Edits to a minibinder against a phage head-tail connector protein

The target is a phage gp6-like head-tail connector protein from Bacteroidales.

Target sequence: MSYIDLKTAKKHLIIEDDFTDDDEYIAMLIEVAEKTVSEEICEDLKDLEDEGGKIPPPLLYAICLQIGDYYAHRETINFGPSMNLIPVYKRLIGLYRNYSK

Starting binder sequence: SLSKEAKRILKMYANAFIPILEDPGLNSPALISDIRNAMIAQIEEHFDEKSAKRKVKEFEKAKTKKKLLKAVKKLRKDLN

A model of the two together, with the target as the first chain:
């Protein structure tokens, strides 16, 4: 159950459909990114779904940013490589952050 | 010129930002500035000093959402 499928993530990451070496890793990154966004906005993403099971587009963009950053820096992720993305990411999730919780 | 890995990283950032810049509901000047700055940082990280300086100037001139979208799309195309 994820809001971004593997094929879409691979297109975002500039990975050819027939290159499957990282498929399991990318699937894990999708899960991690969705959980991270949910935790940071203090909301279950399921509670933000519309009638068709879709979450607000800015959250999808934030999830894609996280996946891309993790994959691009998968060997240096514990390094502060996300510093230049942090403002964009924070602004996107901030639209939906529930500060009362 | 840029390594294959650097090109992929830059194209991935472009792919992440283009949908945001195309979303008619996302017009905050602060968001647009944050994206411009993120692209500038990635350009400075991956291009040699002379090329980076030239490309950064192009992005600094892109003051509107529409101009920034055009600059990001051009960069992505040029990396092919």
């Amino acid at each position: 159950m994820s809001y971004i499928d593997l094929k879409t993530a691979k297109k975002h990451l500039i990975i050819e459909d027939d290159f499957t070496d990282d498929d399991e890793y990318i699937a894990m990154l999708i899960e991690v990114a969705e959980k991270t966004v949910s935790e940071e906005i203090c909301e279950d993403l399921k509670d933000l779904e519309d009638e068709g099971g879709k979450i607000p587009p800015p959250l999808l963009y934030a999830i894609c940013l996280q996946i891309g950053d993790y994959y691009a820096h998968r060997e240096t992720i514990n390094f502060g490589p996300s510093m230049n993305l942090i403002p964009v990411y924070k602004r996107l999730i901030g639209l939906y952050r529930n500060y009362s919780k | 010129s840029l390594s294959k890995e650097a090109k992929r990283i830059l194209k991935m950032y472009a792919n992440a930002f283009i949908p945001i810049l195309e979303d008619p509901g996302l017009n905050s000047p602060a968001l647009i500035s944050d994206i411009r700055n993120a692209m500038i940082a990635q350009i400075e990280e991956h291009f040699d000093e002379k090329s980076a300086k030239r490309k950064v100037k192009e992005f600094e001139k892109a003051k509107t959402k529409k101009k920034l979208l055009k600059a990001v799309k051009k960069l992505r195309k040029d990396l092919n």

Every structure and every effect on binding described here comes from computation, with no experiment behind it.

1. We begin with R8W/D23V. The binder's Arg8, in helix 1, rests against target Ile14 and Tyr71, close to the like charge of Arg74, while its loop residue Asp23 hydrogen-bonds to target Tyr61. The pair is predicted to impair binding. Trp8 gains a hydrogen bond to the backbone of target Leu13, but Val23 cannot make one to Tyr61, and binder Met12 and Leu26 lose some packing. Either edit could be responsible. The starting binder remains the parent sequence, the one we build on.

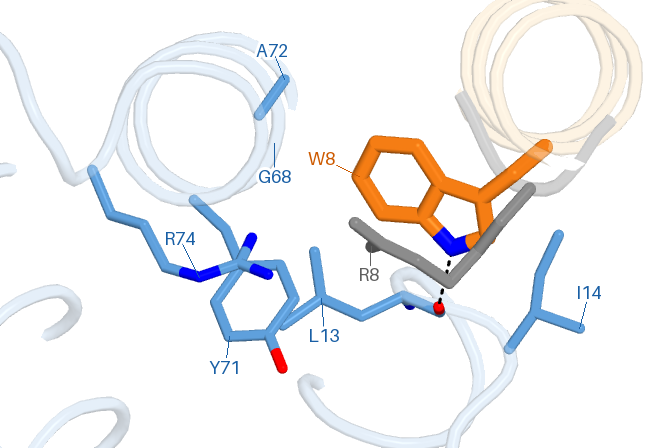
R8W near target Leu13, Ile14 and Tyr71, with the old side chain gray, the new one orange and target residues blue. These views use one predicted model apiece and draw its polar contacts as dashes; the text counts only contacts that most of the models share.

2. Next comes R8Q/I20W, both in helix 1. Arg8 lies on target Ile14 and Tyr71, and Ile20 on target Tyr61 and Leu92. This design is predicted to impair binding severely and is dropped. It cannot be placed reliably on the target, so its contacts are unknown. Tryptophan may be too large at position 20, but we cannot separate that from the loss of arginine.

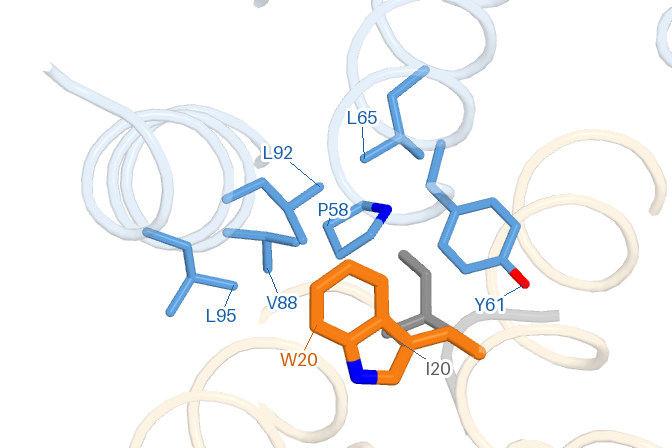
I20W among target Tyr61, Leu65, Leu92 and Leu95.

3. Now take A16L. In helix 1, the small Ala16 touches only target Leu65. The edit is predicted to improve binding, and it enters the parent sequence. Leu16 keeps that contact and also reaches target His12, Cys64 and Leu85, while binder Asn15 gains a hydrogen bond to the backbone of target Lys11. The longer nonpolar side chain probably fills space that alanine leaves empty.

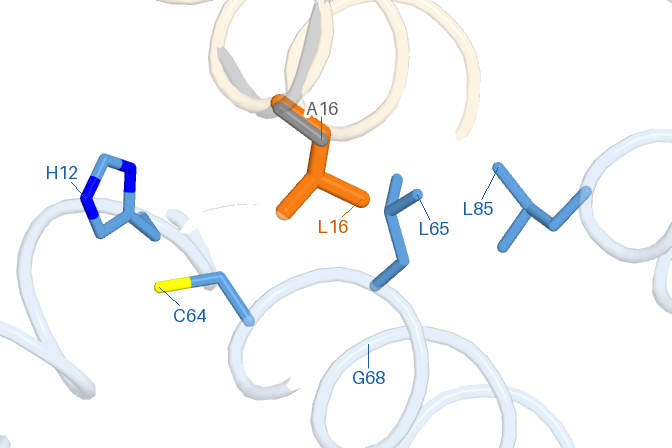
A16L with target His12, Cys64, Leu65 and Leu85.

4. Over in helix 2, I35K replaces an isoleucine that sits against target Val88. The prediction is that binding is greatly impaired, so Ile35 stays. No trustworthy bound arrangement emerges, which makes any explanation tentative, but pressing a charged group onto a nonpolar surface usually costs hydration and offers little in return.

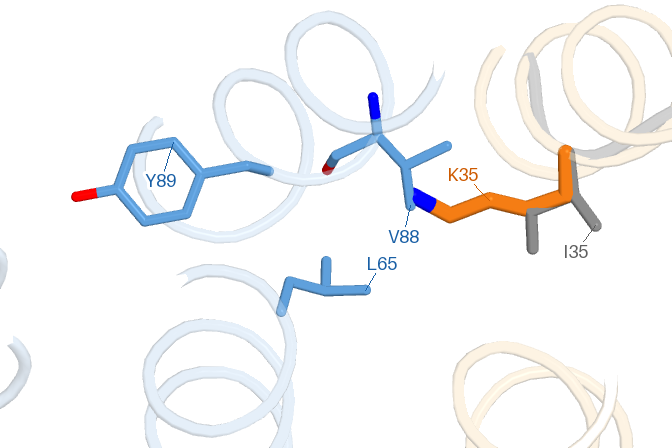
I35K laid onto the parent's pose, near target Leu65, Val88 and Tyr89.

5. F17S changes a helix 1 residue whose ring meets target Leu65, Leu85 and Val88. Serine is predicted to impair binding and is not kept. It only grazes Leu85, and the likely problem is that a short polar side chain cannot cover this hydrophobic patch.

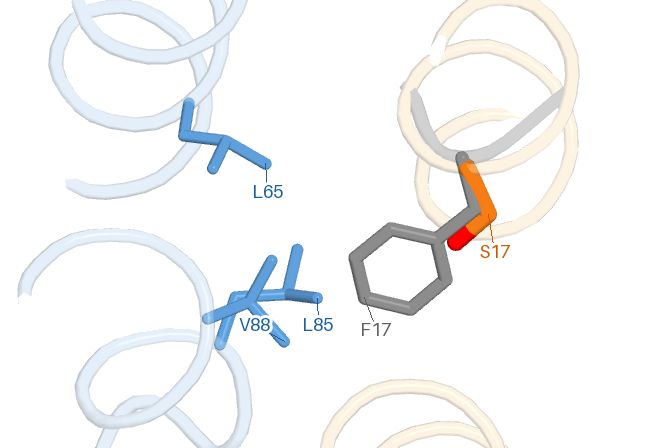
F17S facing target Leu65, Leu85 and Val88.

6. A30I/Q42L makes two edits in helix 2, where Ala30 touches target Arg91 and Gln42 hydrogen-bonds to target Asn84. Together they are predicted to impair binding, and the parent sequence stands. Ile30 still meets Arg91, but Leu42 finds no lasting partner, and binder Lys11, Tyr13 and Asn15 also lose contacts. Removing the glutamine's polar group may contribute, though the edits are not tested apart.

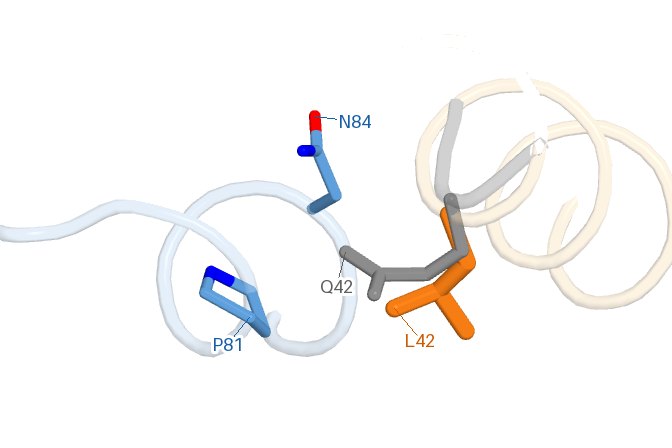
Q42L near target Pro81 and Asn84.

7. Consider P19L/A30K. Pro19, in helix 1, leans on target Tyr61, and Ala30 on target Arg91. This combination is predicted to improve binding, and both edits carry forward. Leu19 hardly reaches Tyr61, and Lys30 lies against Arg91 despite their shared positive charge, so the local contacts do not explain the gain. Further away, binder Glu5 forms a salt bridge with target Arg74, and binder Arg8 and Ile9 settle against target Tyr71 and Ala72, respectively. Perhaps removing proline, which interrupts helical hydrogen bonding, lets helix 1 sit differently.

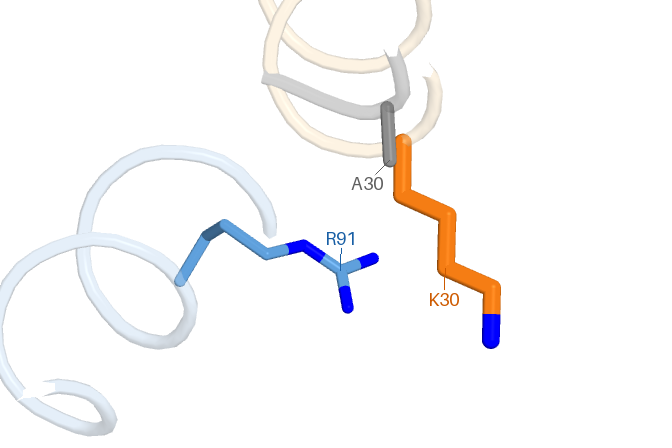
A30K beside target Arg91.

8. With M12W we alter a helix 1 methionine that nestles against target His12, Leu13 and Gly68. The edit is predicted to impair binding sharply and is discarded. Trp12 touches target Leu13, Leu65 and Gly68, but both it and binder Leu16 are now out of contact with target His12. A broad, rigid ring probably fits this spot less well than a flexible chain.

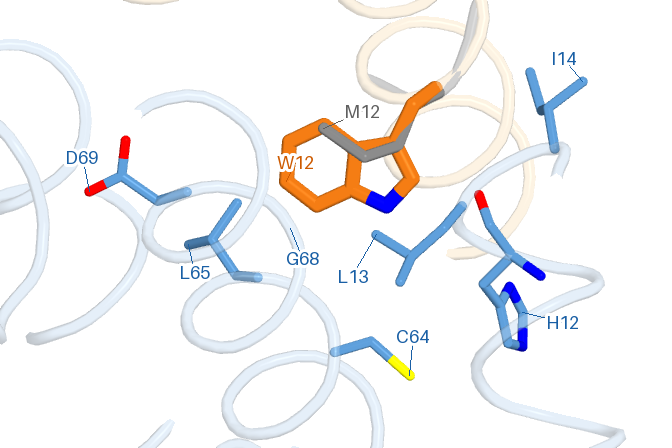
M12W among target His12, Leu13, Leu65 and Gly68.

9. In K30E/D48E, one edit reverses the charge of Lys30, next to target Arg91, and the other lengthens Asp48, a loop residue with no stable target contact. Binding is predicted to improve, making this design the parent sequence. Glu30 rests on Arg91 without a modelled salt bridge, and Glu48 still has no regular partner. Relief of charge repulsion at position 30 is a plausible reason, although a contribution from the loop cannot be excluded.

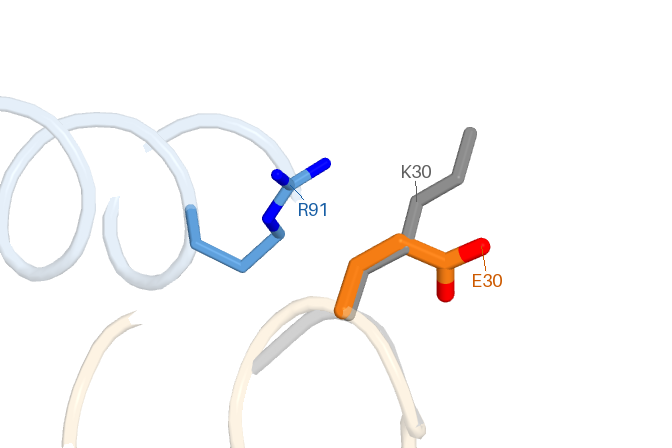
K30E beside target Arg91.

10. Y13H/L16I takes us back to helix 1. Tyr13 contacts target Leu65 and Leu85 and hydrogen-bonds to Asp69, while binder Leu16 meets target His12, Tyr61, Cys64 and Leu65. The design is predicted to impair binding greatly, and neither edit is retained. Ile16 keeps the same partners, whereas His13 holds only Leu85, and binder Phe17 shifts from target Leu65 to Val88. This suggests that histidine lacks the necessary reach, though isoleucine's branching could matter too.

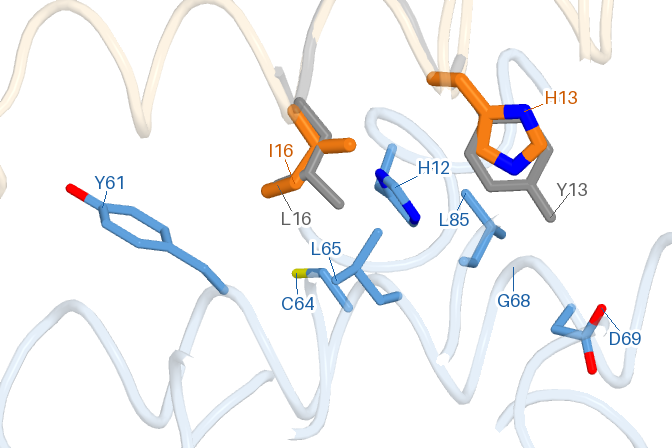
Y13H/L16I with target His12, Tyr61, Leu65, Asp69 and Leu85.

11. Now we try R8M. In the current parent sequence, Arg8 hydrogen-bonds to the backbone of target Leu13 and lies along Ile14 and Tyr71, near Arg74. Methionine is predicted to impair binding strongly, so arginine remains. Met8 merely brushes Ile14. Arginine's packing and hydrogen bond together appear to be worth more than any repulsion from the neighbouring target arginine.

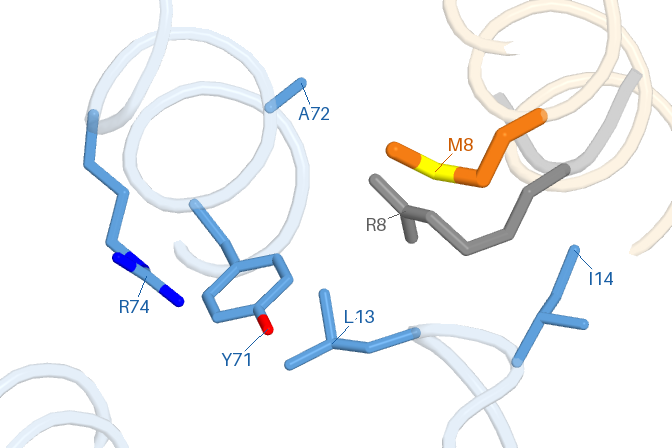
R8M near target Leu13, Ile14, Tyr71 and Arg74.

12. L16Q/E30L replaces Leu16, set among target His12, Tyr61, Cys64 and Leu65, and Glu30, which touches target Arg91. Predicted binding is heavily impaired, and we keep the parent sequence. Gln16 hydrogen-bonds to the backbone of Cys64 but packs only against Leu65, while Leu30 maintains the Arg91 contact. The likelier cause is at position 16, where a hydrogen bond may not repay the lost nonpolar packing.

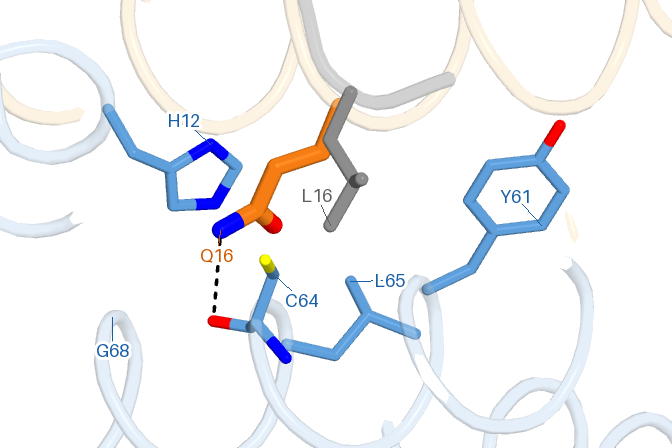
L16Q among target His12, Tyr61, Cys64 and Leu65.

13. L19K/E30A changes Leu19, which skims target Tyr61, and Glu30, on target Arg91. Here binding is predicted to stay about the same, and the edits are not adopted. Lys19 skims Tyr61 in turn, and Ala30 still touches Arg91. Unless the two effects cancel, position 30 does not need a negative charge, which fits the idea that K30E mainly removes a repulsion.

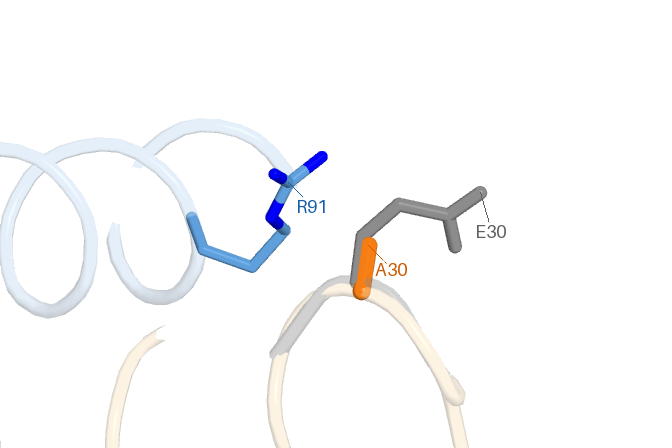
E30A beside target Arg91.

14. In L19V/L31W, the old residues are Leu19, in faint contact with target Tyr61, and Leu31 of helix 2, against target Arg91 and Leu92. The design is predicted to leave binding essentially unchanged, so the parent sequence holds. Val19 sits on Tyr61, and Trp31 keeps both of leucine's partners. Binder Phe17 and Ile20 gain packing while binder Lys11 loses it. There seems to be room for a large ring here, but no clear reward.

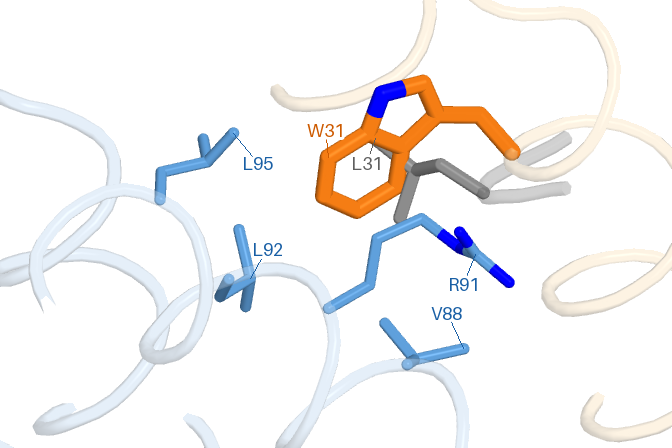
L31W with target Val88, Arg91, Leu92 and Leu95.

15. M12Y revisits the methionine lying on target His12, Leu13 and Gly68. This edit is predicted to impair binding severely and is set aside. Tyr12 keeps those contacts and even adds hydrogen bonds to the backbone of target Cys64 and Gly68. But binder Arg8 loses its hold on target Leu13 and Tyr71, and binder Leu16 loses target His12. As with tryptophan, the ring seems to fit only at its neighbours' expense.

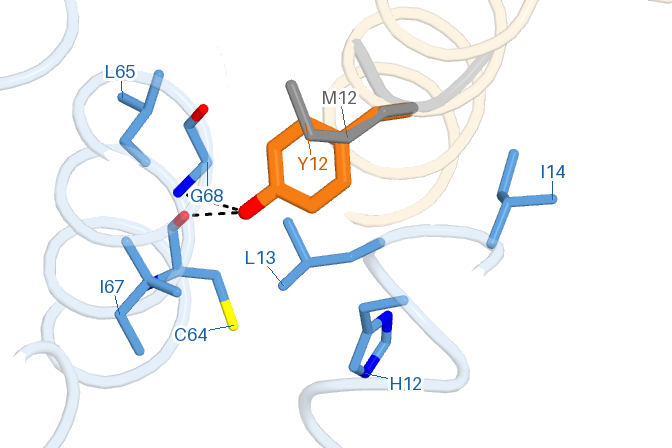
M12Y among target His12, Leu13, Cys64 and Gly68.

16. Y13M exchanges the tyrosine that touches target Leu65 and Leu85 and hydrogen-bonds to Asp69. It is predicted to impair binding by a wide margin, so Tyr13 stays. Met13 retains only Leu85, and binder Phe17 loses target Leu65. These losses match those seen with histidine, now from a single edit, suggesting that the site needs a ring together with a hydroxyl that reaches Asp69.

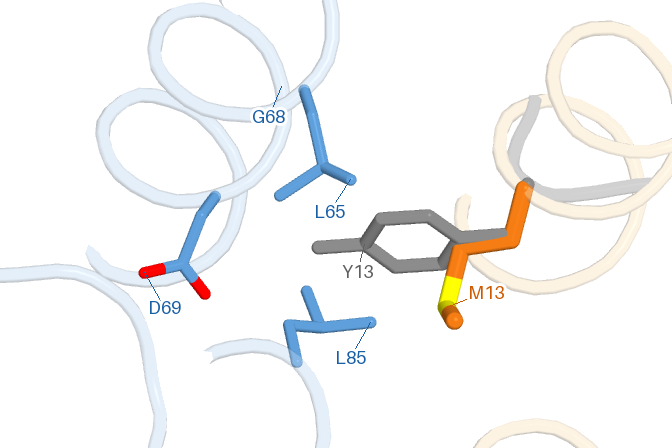
Y13M near target Leu65, Asp69 and Leu85.

The best overall is design 9, which carries A16L/P19L/A30E/D48E relative to the start. It is predicted to bind far better than the starting binder, and its interface is modelled with confidence.

Final binder sequence: SLSKEAKRILKMYANLFILILEDPGLNSPELISDIRNAMIAQIEEHFEEKSAKRKVKEFEKAKTKKKLLKAVKKLRKDLN

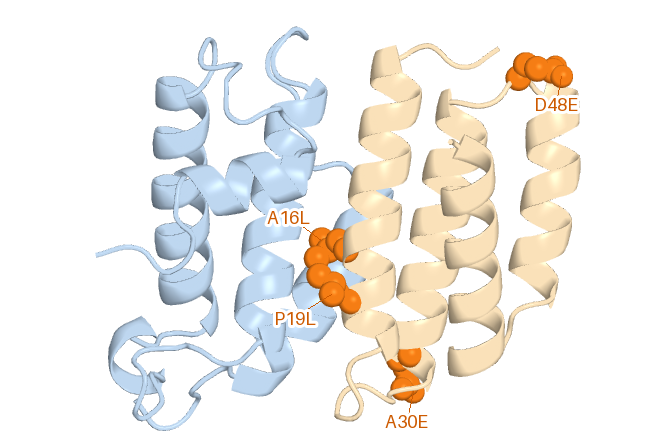
The whole final complex, with the target pale blue, the binder pale orange and the side chains of A16L/P19L/A30E/D48E as orange spheres.

So what does this target want? Along binder helix 1, the predictions favor arginine at position 8, to pack on target Ile14 and Tyr71 and bond to the Leu13 backbone, and flexible methionine at 12, against target Gly68. They favor tyrosine at 13 to reach target Asp69, with leucine at 16 and phenylalanine at 17 covering the nonpolar surface around target Leu65. Binder Ile20 and Asp23 hold target Tyr61 and look worth keeping, though each is changed only alongside another edit.

On helix 2, the predictions favor nonpolar Ile35 against target Val88, beside the untested salt bridge from binder Asp34 to target Arg91. Binder positions 19, 30 and 31 are more forgiving, although paired edits suggest avoiding proline at 19 and a positive charge at 30. The clearest things to avoid are aromatic bulk at 12, lysine at 35, a small polar residue at 17, and trading Arg8 or Tyr13 for a side chain that can only pack.